Biochemist: This target shows an exposed tryptophan on a loop, a broad aromatic surface beside a helix and close to a glycine-arginine pair. What are we working with?

Structural biologist: A BC1872 family protein from Paenibacillus, facing an antibody Fv with a heavy and a light chain. Structures and binding outcomes here are all computed, the outcomes from a predicted interface score, and none is measured.

Biochemist: Here are the sequences, with residues counted straight along each chain rather than in an antibody scheme.
Target: MTQTALTREQVLALKPGNNLDLIVAIEVMGHEPGEFKDGWIKLGPKFEGCPKRYSTDMSAAWEVIKTVQKEWAWEMKMHNTACEVDVYIGRKVYTSKNVSEAICKAALLAVLDI
Starting binder: VH: QVQLQESGPGLVAPSQSLSITCTVSGFSLTDYAVNWVRQPPGKGLEWLGMIAGNGNANYNSALKSRLSISKDNSKSQVFLKMNSLHTDDTARYYCARPRRRGLKYWGQGTTLTVSS VL: DIVLTQSPASLSASVGETVTITCRASGNIKRFFAWYQQKQGKSPQLLVYYTSRLADGVPSRFSGSGSGTQYSLKINSLQPEDFGSYYCQHIKSPPYTFGGGTKLEIK

Structural biologist: The tryptophan is target Trp72. In the starting model, heavy Arg99, Arg100 and Arg101 in CDR-H3 reach Asp113, Leu112 and Val28, while light Tyr50 and Arg53 in CDR-L2 hold Glu27. Light CDR-L1 covers Met29 and Gly30.

Biochemist: What happens to predicted binding if we go with heavy N54M in CDR-H2 and heavy R100L in CDR-H3?

Structural biologist: It gets weaker, by prediction, so the starting design stays the current lead. Met54 does pack against target Ala73, which Asn54 only grazed. But Arg100 had a hydrogen bond to the backbone of target Leu112, and Leu100 merely packs on Leu112 and Asp113. A likely reason is that leucine's side chain cannot hydrogen-bond, though the two mutations aren't separated.

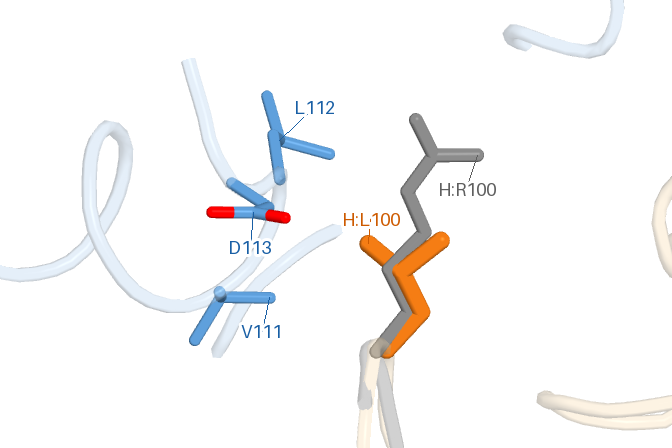
Close-up of heavy R100L, with the old side chain in gray, the new one in orange and target residues Val111, Leu112 and Asp113 in blue. Throughout, dashed lines are the polar contacts of just the one model drawn; the discussion ignores those that don't recur across predictions.

Biochemist: Would it be possible to tell how binding shifts, if at all, with heavy A33N in CDR-H1?

Structural biologist: It shifts upward in the prediction, and this mutant becomes the current lead. Ala33 met target Glu71 backbone to backbone; Asn33 instead uses its side chain to hydrogen-bond the Glu71 backbone. Heavy Arg100 also comes to pack on target Leu112. The gain probably reflects asparagine's polar amide, which alanine lacks.

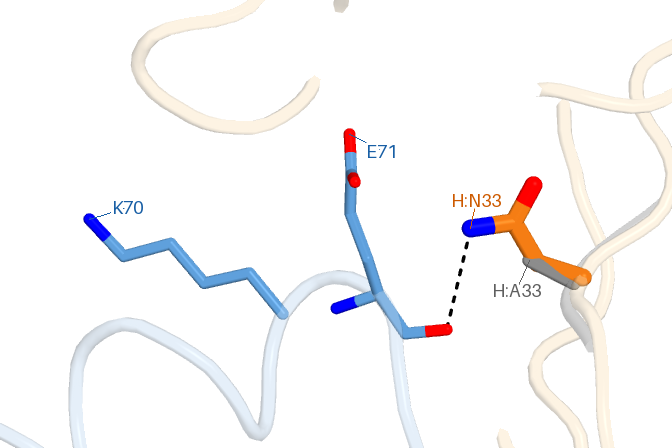
Close-up of heavy A33N with target residues Lys70 and Glu71.

Biochemist: Does the mutant with heavy N54L, light F32W and light S93G outperform the current lead at binding?

Structural biologist: No, it is predicted to underperform by a wide margin, and the lead stands. Light Phe32, in CDR-L1, had packed on target Met29 and Gly30. Heavy Asn54 and light Ser93, in CDR-L3, made only slight contact, with Ala73 and Lys70. The mutant isn't placed reliably, so its contacts can't explain the drop or say which mutation matters most.

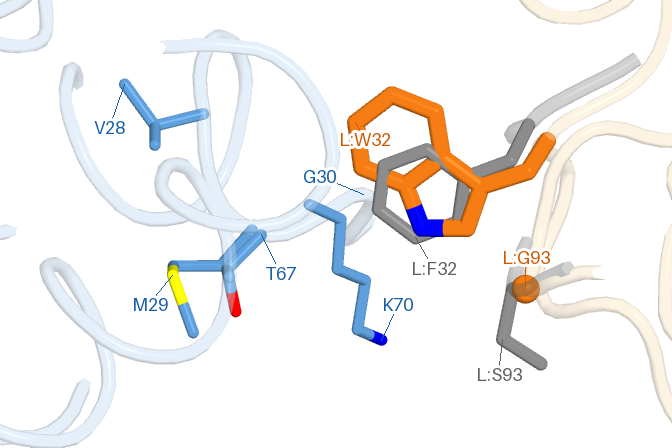
Close-up of light F32W and light S93G, laid onto the earlier design's pose, with target residues Val28, Met29, Gly30, Thr67 and Lys70.

Biochemist: If heavy T30L in CDR-H1 and light Y96L in CDR-L3 were adopted, would they be worth keeping for binding?

Structural biologist: No, predicted binding declines with them, and the lead is unchanged. Leu30 grazes target Ala73 just as Thr30 did. Light Tyr96 had lightly touched Lys70 and Glu71, and Leu96 holds no lasting contact, perhaps because it lacks the tyrosine's ring and hydroxyl. Heavy Asn33 gains contacts with Lys70 and Glu71, and heavy Asp31 with Gly90, but heavy Arg101 loses its packing on Val28 and light Arg31 its packing on Gly30.

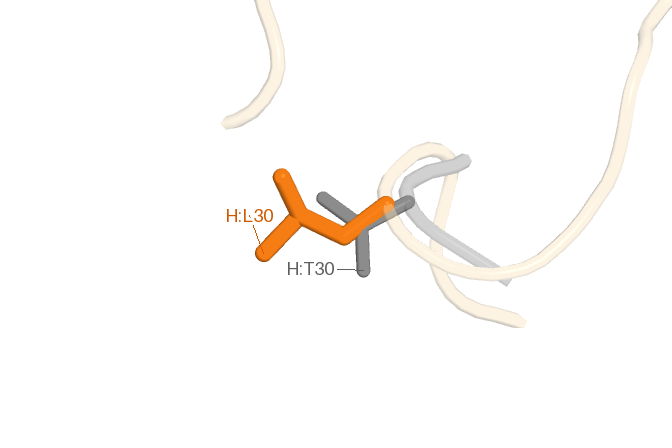
Close-up of heavy T30L, with no target residue close enough to be drawn.

Biochemist: Do heavy D31W in CDR-H1 and heavy R100W in CDR-H3 together weaken binding?

Structural biologist: Yes, severely, according to the prediction, so the lead holds. Asp31 had packed on target Arg91, and Arg100 had both hydrogen-bonded the Leu112 backbone and packed on that residue. No trustworthy placement exists for either tryptophan. Losing the long, charged arginine may hurt, but the pair leaves the blame undivided.

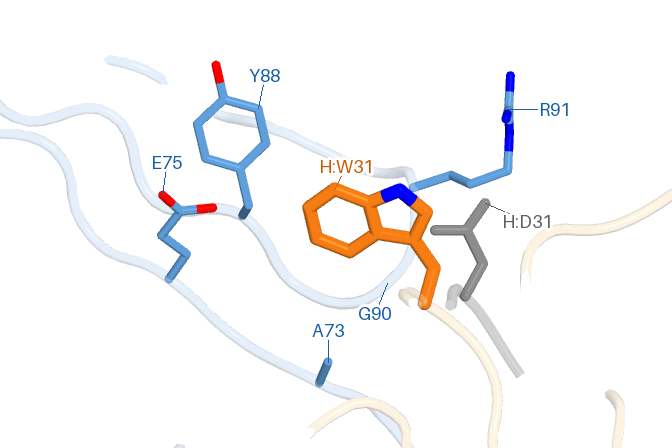
Close-up of heavy D31W with target residues Ala73, Glu75, Tyr88, Gly90 and Arg91.

Biochemist: How should the mutant with light R31S in CDR-L1 and light I91T in CDR-L3 be ranked against the current lead?

Structural biologist: Far below it, by prediction; the lead remains. Light Arg31 had packed on target Gly30 and Glu32 and hydrogen-bonded the backbone of His31, whereas Ile91 only brushed Glu71. The new contacts can't be read with confidence. Serine is much shorter than arginine, so it may simply not reach, but Thr91 could contribute too.

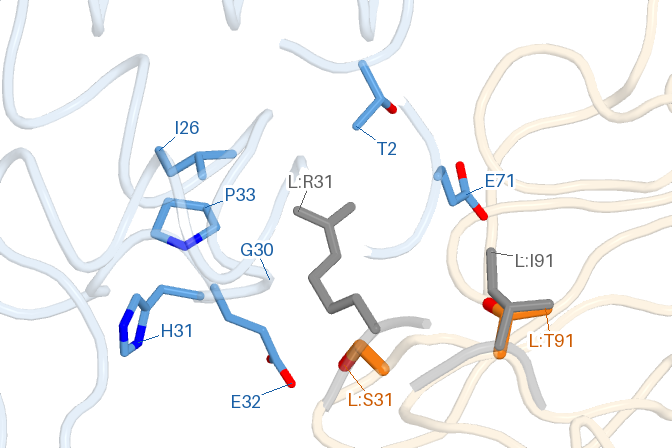
Close-up of light R31S and light I91T, laid onto the earlier design's pose, with target residues Thr2, Ile26, Gly30, His31, Glu32, Pro33 and Glu71.

Biochemist: What happens to predicted binding with heavy Y32I in CDR-H1, heavy R101I in CDR-H3 and light Y96K in CDR-L3?

Structural biologist: It becomes much weaker in the prediction, and the lead is kept. Arg101 had been the busiest of the three, hydrogen-bonding the backbones of target Glu27 and Val28 while packing on Val28 and Val111. Tyr32 lightly met Trp72 and Asp113, and Tyr96 met Lys70 and Glu71. The mutant's own contacts are too uncertain to use. Isoleucine can't replace arginine's side-chain hydrogen bonds, which is one plausible cause among three mutations.

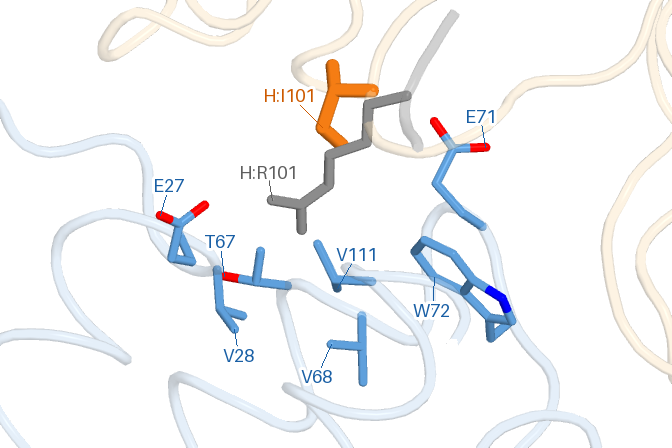
Close-up of heavy R101I with target residues Glu27, Val28, Thr67, Val68, Glu71, Trp72 and Val111.

Biochemist: And how does binding shift, if at all, with heavy R100L, heavy R101Q and light R31S combined?

Structural biologist: It shifts sharply downward, as predicted, leaving the lead in place. The binder settles differently on the target. Leu100 packs on Val111 and its backbone hydrogen-bonds Glu71, but Gln101 only skims Thr67 and Glu71, and light Ser31 keeps no stable contact. Heavy Asp31 and Tyr32 gain contacts with Ala73, Gly90 and Trp72. Against that, heavy Arg99 loses its salt bridge to Asp113, and light Lys30 its contacts with Met29 and Gly30. The lost polar and charged contacts probably outweigh the gains, with no single mutation isolated.

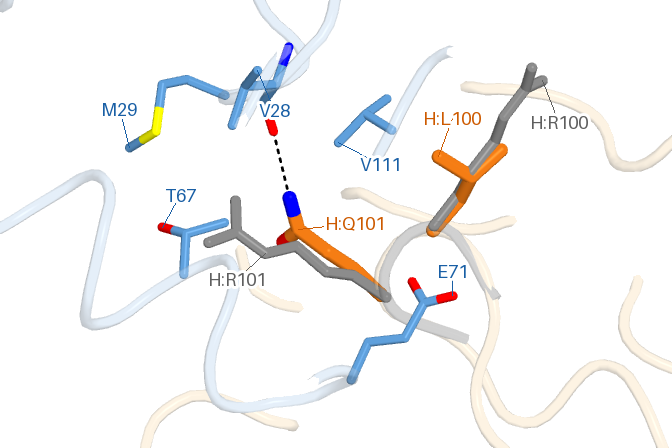
Close-up of heavy R101Q and heavy R100L, with the old binder laid onto the new pose, and target residues Val28, Met29, Thr67, Glu71 and Val111.

Biochemist: Does heavy Y32V, alone in CDR-H1, outperform the current lead?

Structural biologist: No, it is predicted to underperform, and the lead stays. Tyr32 lightly touched target Trp72 and Asp113; Val32 only grazes Glu71. Light Lys30 and Arg31 also stop packing on Gly30. Valine is smaller and has no ring, so in this pose it probably can't span the same distance.

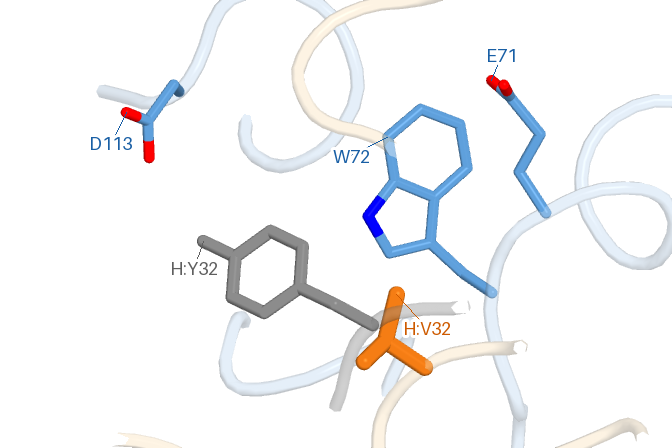
Close-up of heavy Y32V with target residues Glu71, Trp72 and Asp113.

Biochemist: Would light R53T in CDR-L2 and light I91Y in CDR-L3 be worth keeping for binding?

Structural biologist: No, predicted binding falls heavily with them, so the lead survives. Light Arg53 had a salt bridge with target Glu27, and Ile91 a faint contact with Glu71. The model gives no dependable view of the replacements. Threonine carries no charge and cannot form that salt bridge, a likely part of the loss, though Tyr91 isn't cleared.

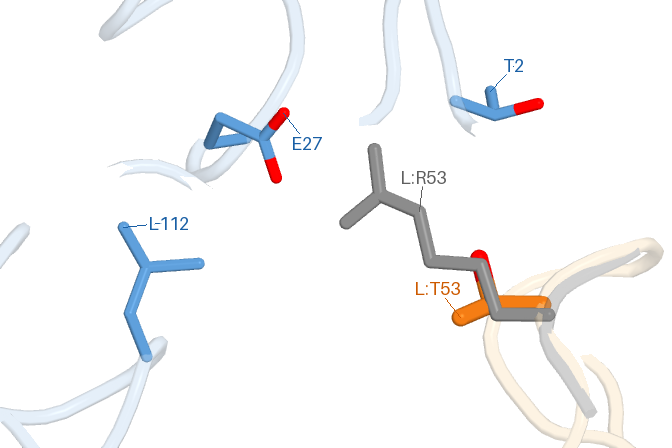
Close-up of light R53T, laid onto the earlier design's pose, with target residues Thr2, Glu27 and Leu112.

Biochemist: Does the combination of heavy N33P in CDR-H1, light R31I in CDR-L1 and light R53G in CDR-L2 weaken binding?

Structural biologist: Yes, greatly, in the prediction, and the lead doesn't change. Asn33 had hydrogen-bonded the Glu71 backbone, light Arg31 the His31 backbone, and light Arg53 had paired with Glu27. The mutant's pose is unreliable, but none of the new side chains can make a hydrogen bond or salt bridge. That may explain the loss, without showing which position matters most.

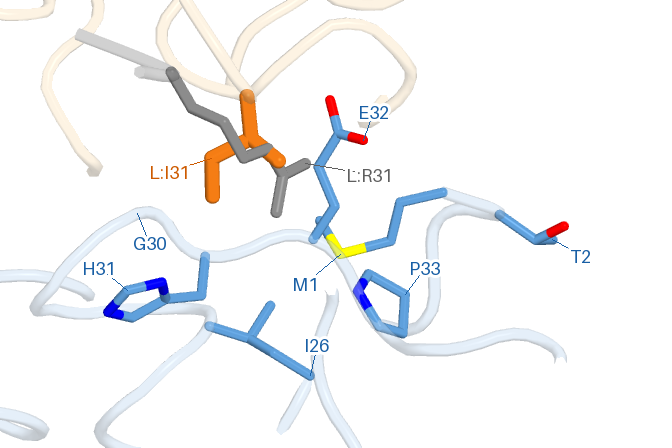
Close-up of light R31I with target residues Met1, Thr2, Ile26, Gly30, His31, Glu32 and Pro33.

Biochemist: How does the mutant with heavy Y32V and heavy R101Y rank against the current lead?

Structural biologist: Above it, by prediction, and it takes over as the current lead. The pose moves. Tyr101 hydrogen-bonds the Val28 backbone, packs on target Thr67, Val68 and Glu71, and adds a hydrogen bond from its own backbone to Glu71. Val32 now packs on Glu71 and Trp72. Heavy Asp31 gains Ala73 and Gly90, and Asn33 the Gln69 backbone, while Arg99's salt bridge to Asp113, Arg100's packing on Leu112 and light Lys30's bond to Met29 disappear. Since Y32V alone was predicted to weaken binding, the gain seems to depend on Tyr101, perhaps through its ring; Tyr101 beside the original Tyr32 is untested.

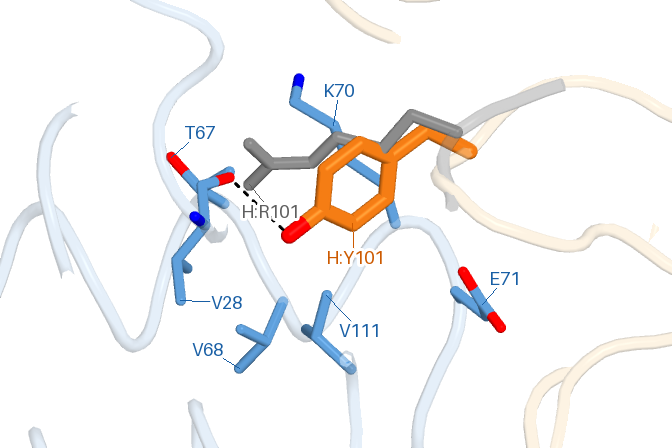
Close-up of heavy R101Y, with the old binder laid onto the new pose, and target residues Val28, Thr67, Val68, Lys70, Glu71 and Val111.

Biochemist: What happens to predicted binding with light Y96F in CDR-L3?

Structural biologist: Nothing much; it is predicted to be roughly unchanged, so the lead is retained. Tyr96 lightly touched target Lys70, whereas Phe96 packs on it, as heavy Tyr101 now does too. The two side chains differ only by a hydroxyl, which apparently counts for little here.

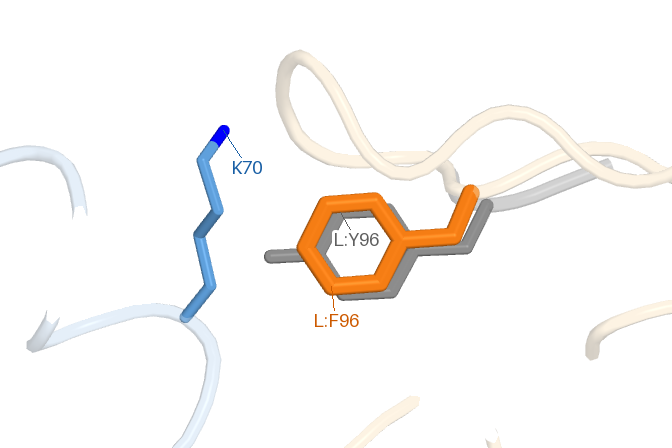
Close-up of light Y96F with target residue Lys70.

Biochemist: How would binding shift with heavy D31W in CDR-H1, light R31N in CDR-L1 and light K92Q in CDR-L3?

Structural biologist: It shifts upward in the prediction, and this mutant becomes the current lead. Trp31 keeps Asp31's backbone pairing with target Ala73 and its packing on Gly90 and Arg91, and adds Trp72. Light Arg31 had a salt bridge with Glu32; Asn31 instead hydrogen-bonds the Met29 backbone and packs on Gly30. Gln92 keeps the backbone hydrogen bond to Lys70 that Lys92 made. Light Phe32 and Tyr50 also gain packing on Met29 and Glu27. The added aromatic contact with Trp72 may help, but the three mutations share the credit.

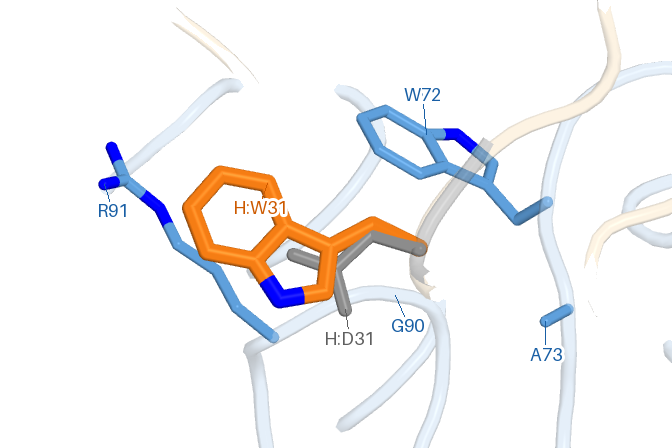
Close-up of heavy D31W with target residues Trp72, Ala73, Gly90 and Arg91.

Biochemist: Does the mutant with heavy N33Y in CDR-H1 and heavy P98E in CDR-H3 outperform the current lead?

Structural biologist: No, it is predicted to fall far short, and the lead is kept. Asn33 had hydrogen-bonded the backbones of target Gln69 and Lys70, paired backbone to backbone with Glu71 and packed on it. Pro98 also packed on Glu71. The replacements have no reliable placement. Glu98 would put a negative charge near the negative Glu71, a plausible cause, though the bulkier Tyr33 may share it.

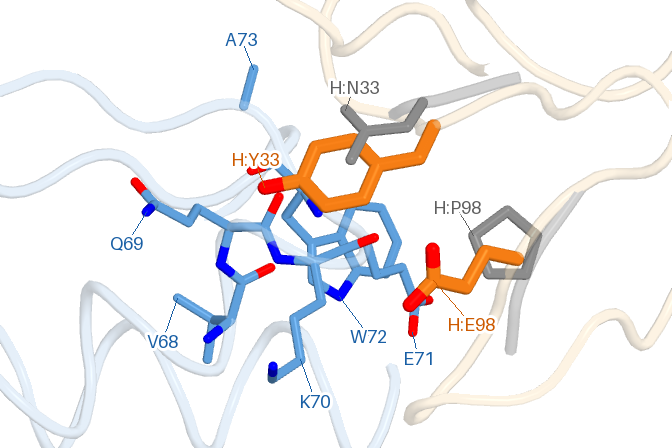
Close-up of heavy N33Y and heavy P98E, laid onto the earlier design's pose, with target residues Val68, Gln69, Lys70, Glu71, Trp72 and Ala73.

Biochemist: If heavy Y101R were adopted in CDR-H3, would it be worth keeping for binding?

Structural biologist: No, predicted binding drops steeply, and the lead stands. Tyr101 had joined the Val28 backbone, Thr67, Val68 and Glu71. Arginine was the starting residue here, yet it isn't placed confidently in this changed setting. It has no aromatic ring to fill tyrosine's place, which may be why the reversal costs so much.

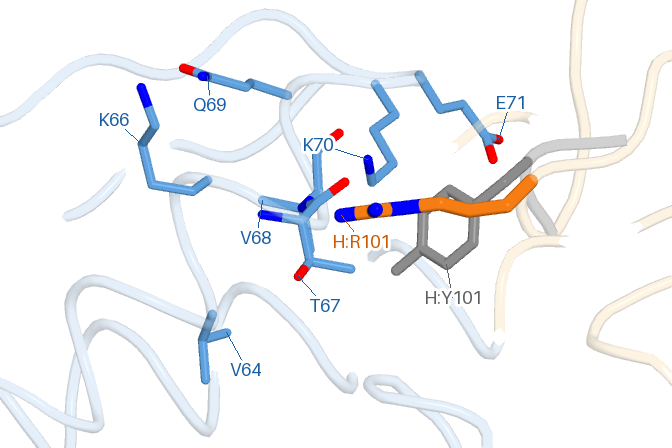
Close-up of heavy Y101R, laid onto the earlier design's pose, with target residues Val64, Lys66, Thr67, Val68, Gln69, Lys70 and Glu71.

Biochemist: So which design finishes as the overall best?

Structural biologist: The one carrying heavy D31W, Y32V, A33N and R101Y with light R31N and K92Q. It is predicted to bind far better than the start.
Final binder: VH: QVQLQESGPGLVAPSQSLSITCTVSGFSLTWVNVNWVRQPPGKGLEWLGMIAGNGNANYNSALKSRLSISKDNSKSQVFLKMNSLHTDDTARYYCARPRRYGLKYWGQGTTLTVSS VL: DIVLTQSPASLSASVGETVTITCRASGNIKNFFAWYQQKQGKSPQLLVYYTSRLADGVPSRFSGSGSGTQYSLKINSLQPEDFGSYYCQHIQSPPYTFGGGTKLEIK

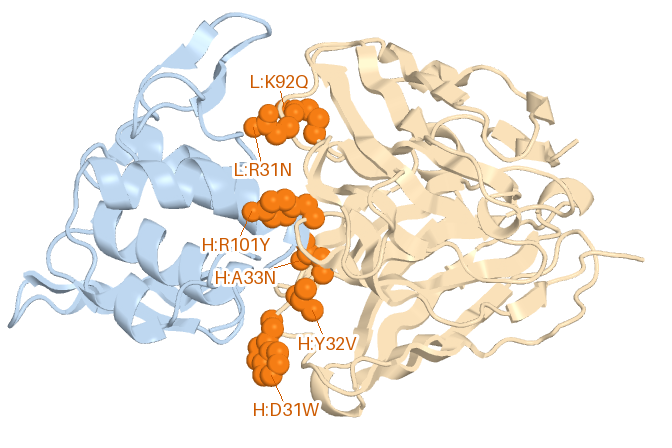
The whole final complex, with the target in pale blue, the binder in pale orange and the side chains that differ from the start as orange spheres.

Biochemist: What does this target want from a binder, then?

Structural biologist: The predictions favor a heavy chain that lays aromatic and small nonpolar side chains along Thr67 to Trp72, with polar groups reaching exposed backbone. At heavy 101, tyrosine suits the final pose, and going back to arginine is costly. At heavy 33, asparagine improves on alanine; proline and tyrosine appear only in losing combinations. Valine at heavy 32 pays off only alongside Tyr101, and tryptophan at heavy 31 only in the later setting, since it also appears in a losing pair with R100W.

Biochemist: And the charged positions?

Structural biologist: Keep arginine at heavy 100, where the final model pairs it with target Glu27; leucine and tryptophan there occur only in losing mutants, always with other changes. Keep arginine at light 53 too, which ends up paired with Glu32. Light 31 seems to want a polar side chain that can reach the Met29 to Glu32 stretch: arginine and asparagine serve, while serine and isoleucine sit in losing combinations. Light Phe32 and Tyr50 supply packing around Met29, Gly30 and Glu27, and light 96 accepts tyrosine or phenylalanine. Avoid adding negative charge beside Glu71, or trading these polar contacts for plain nonpolar side chains. Where mutations came together, treat that advice as provisional.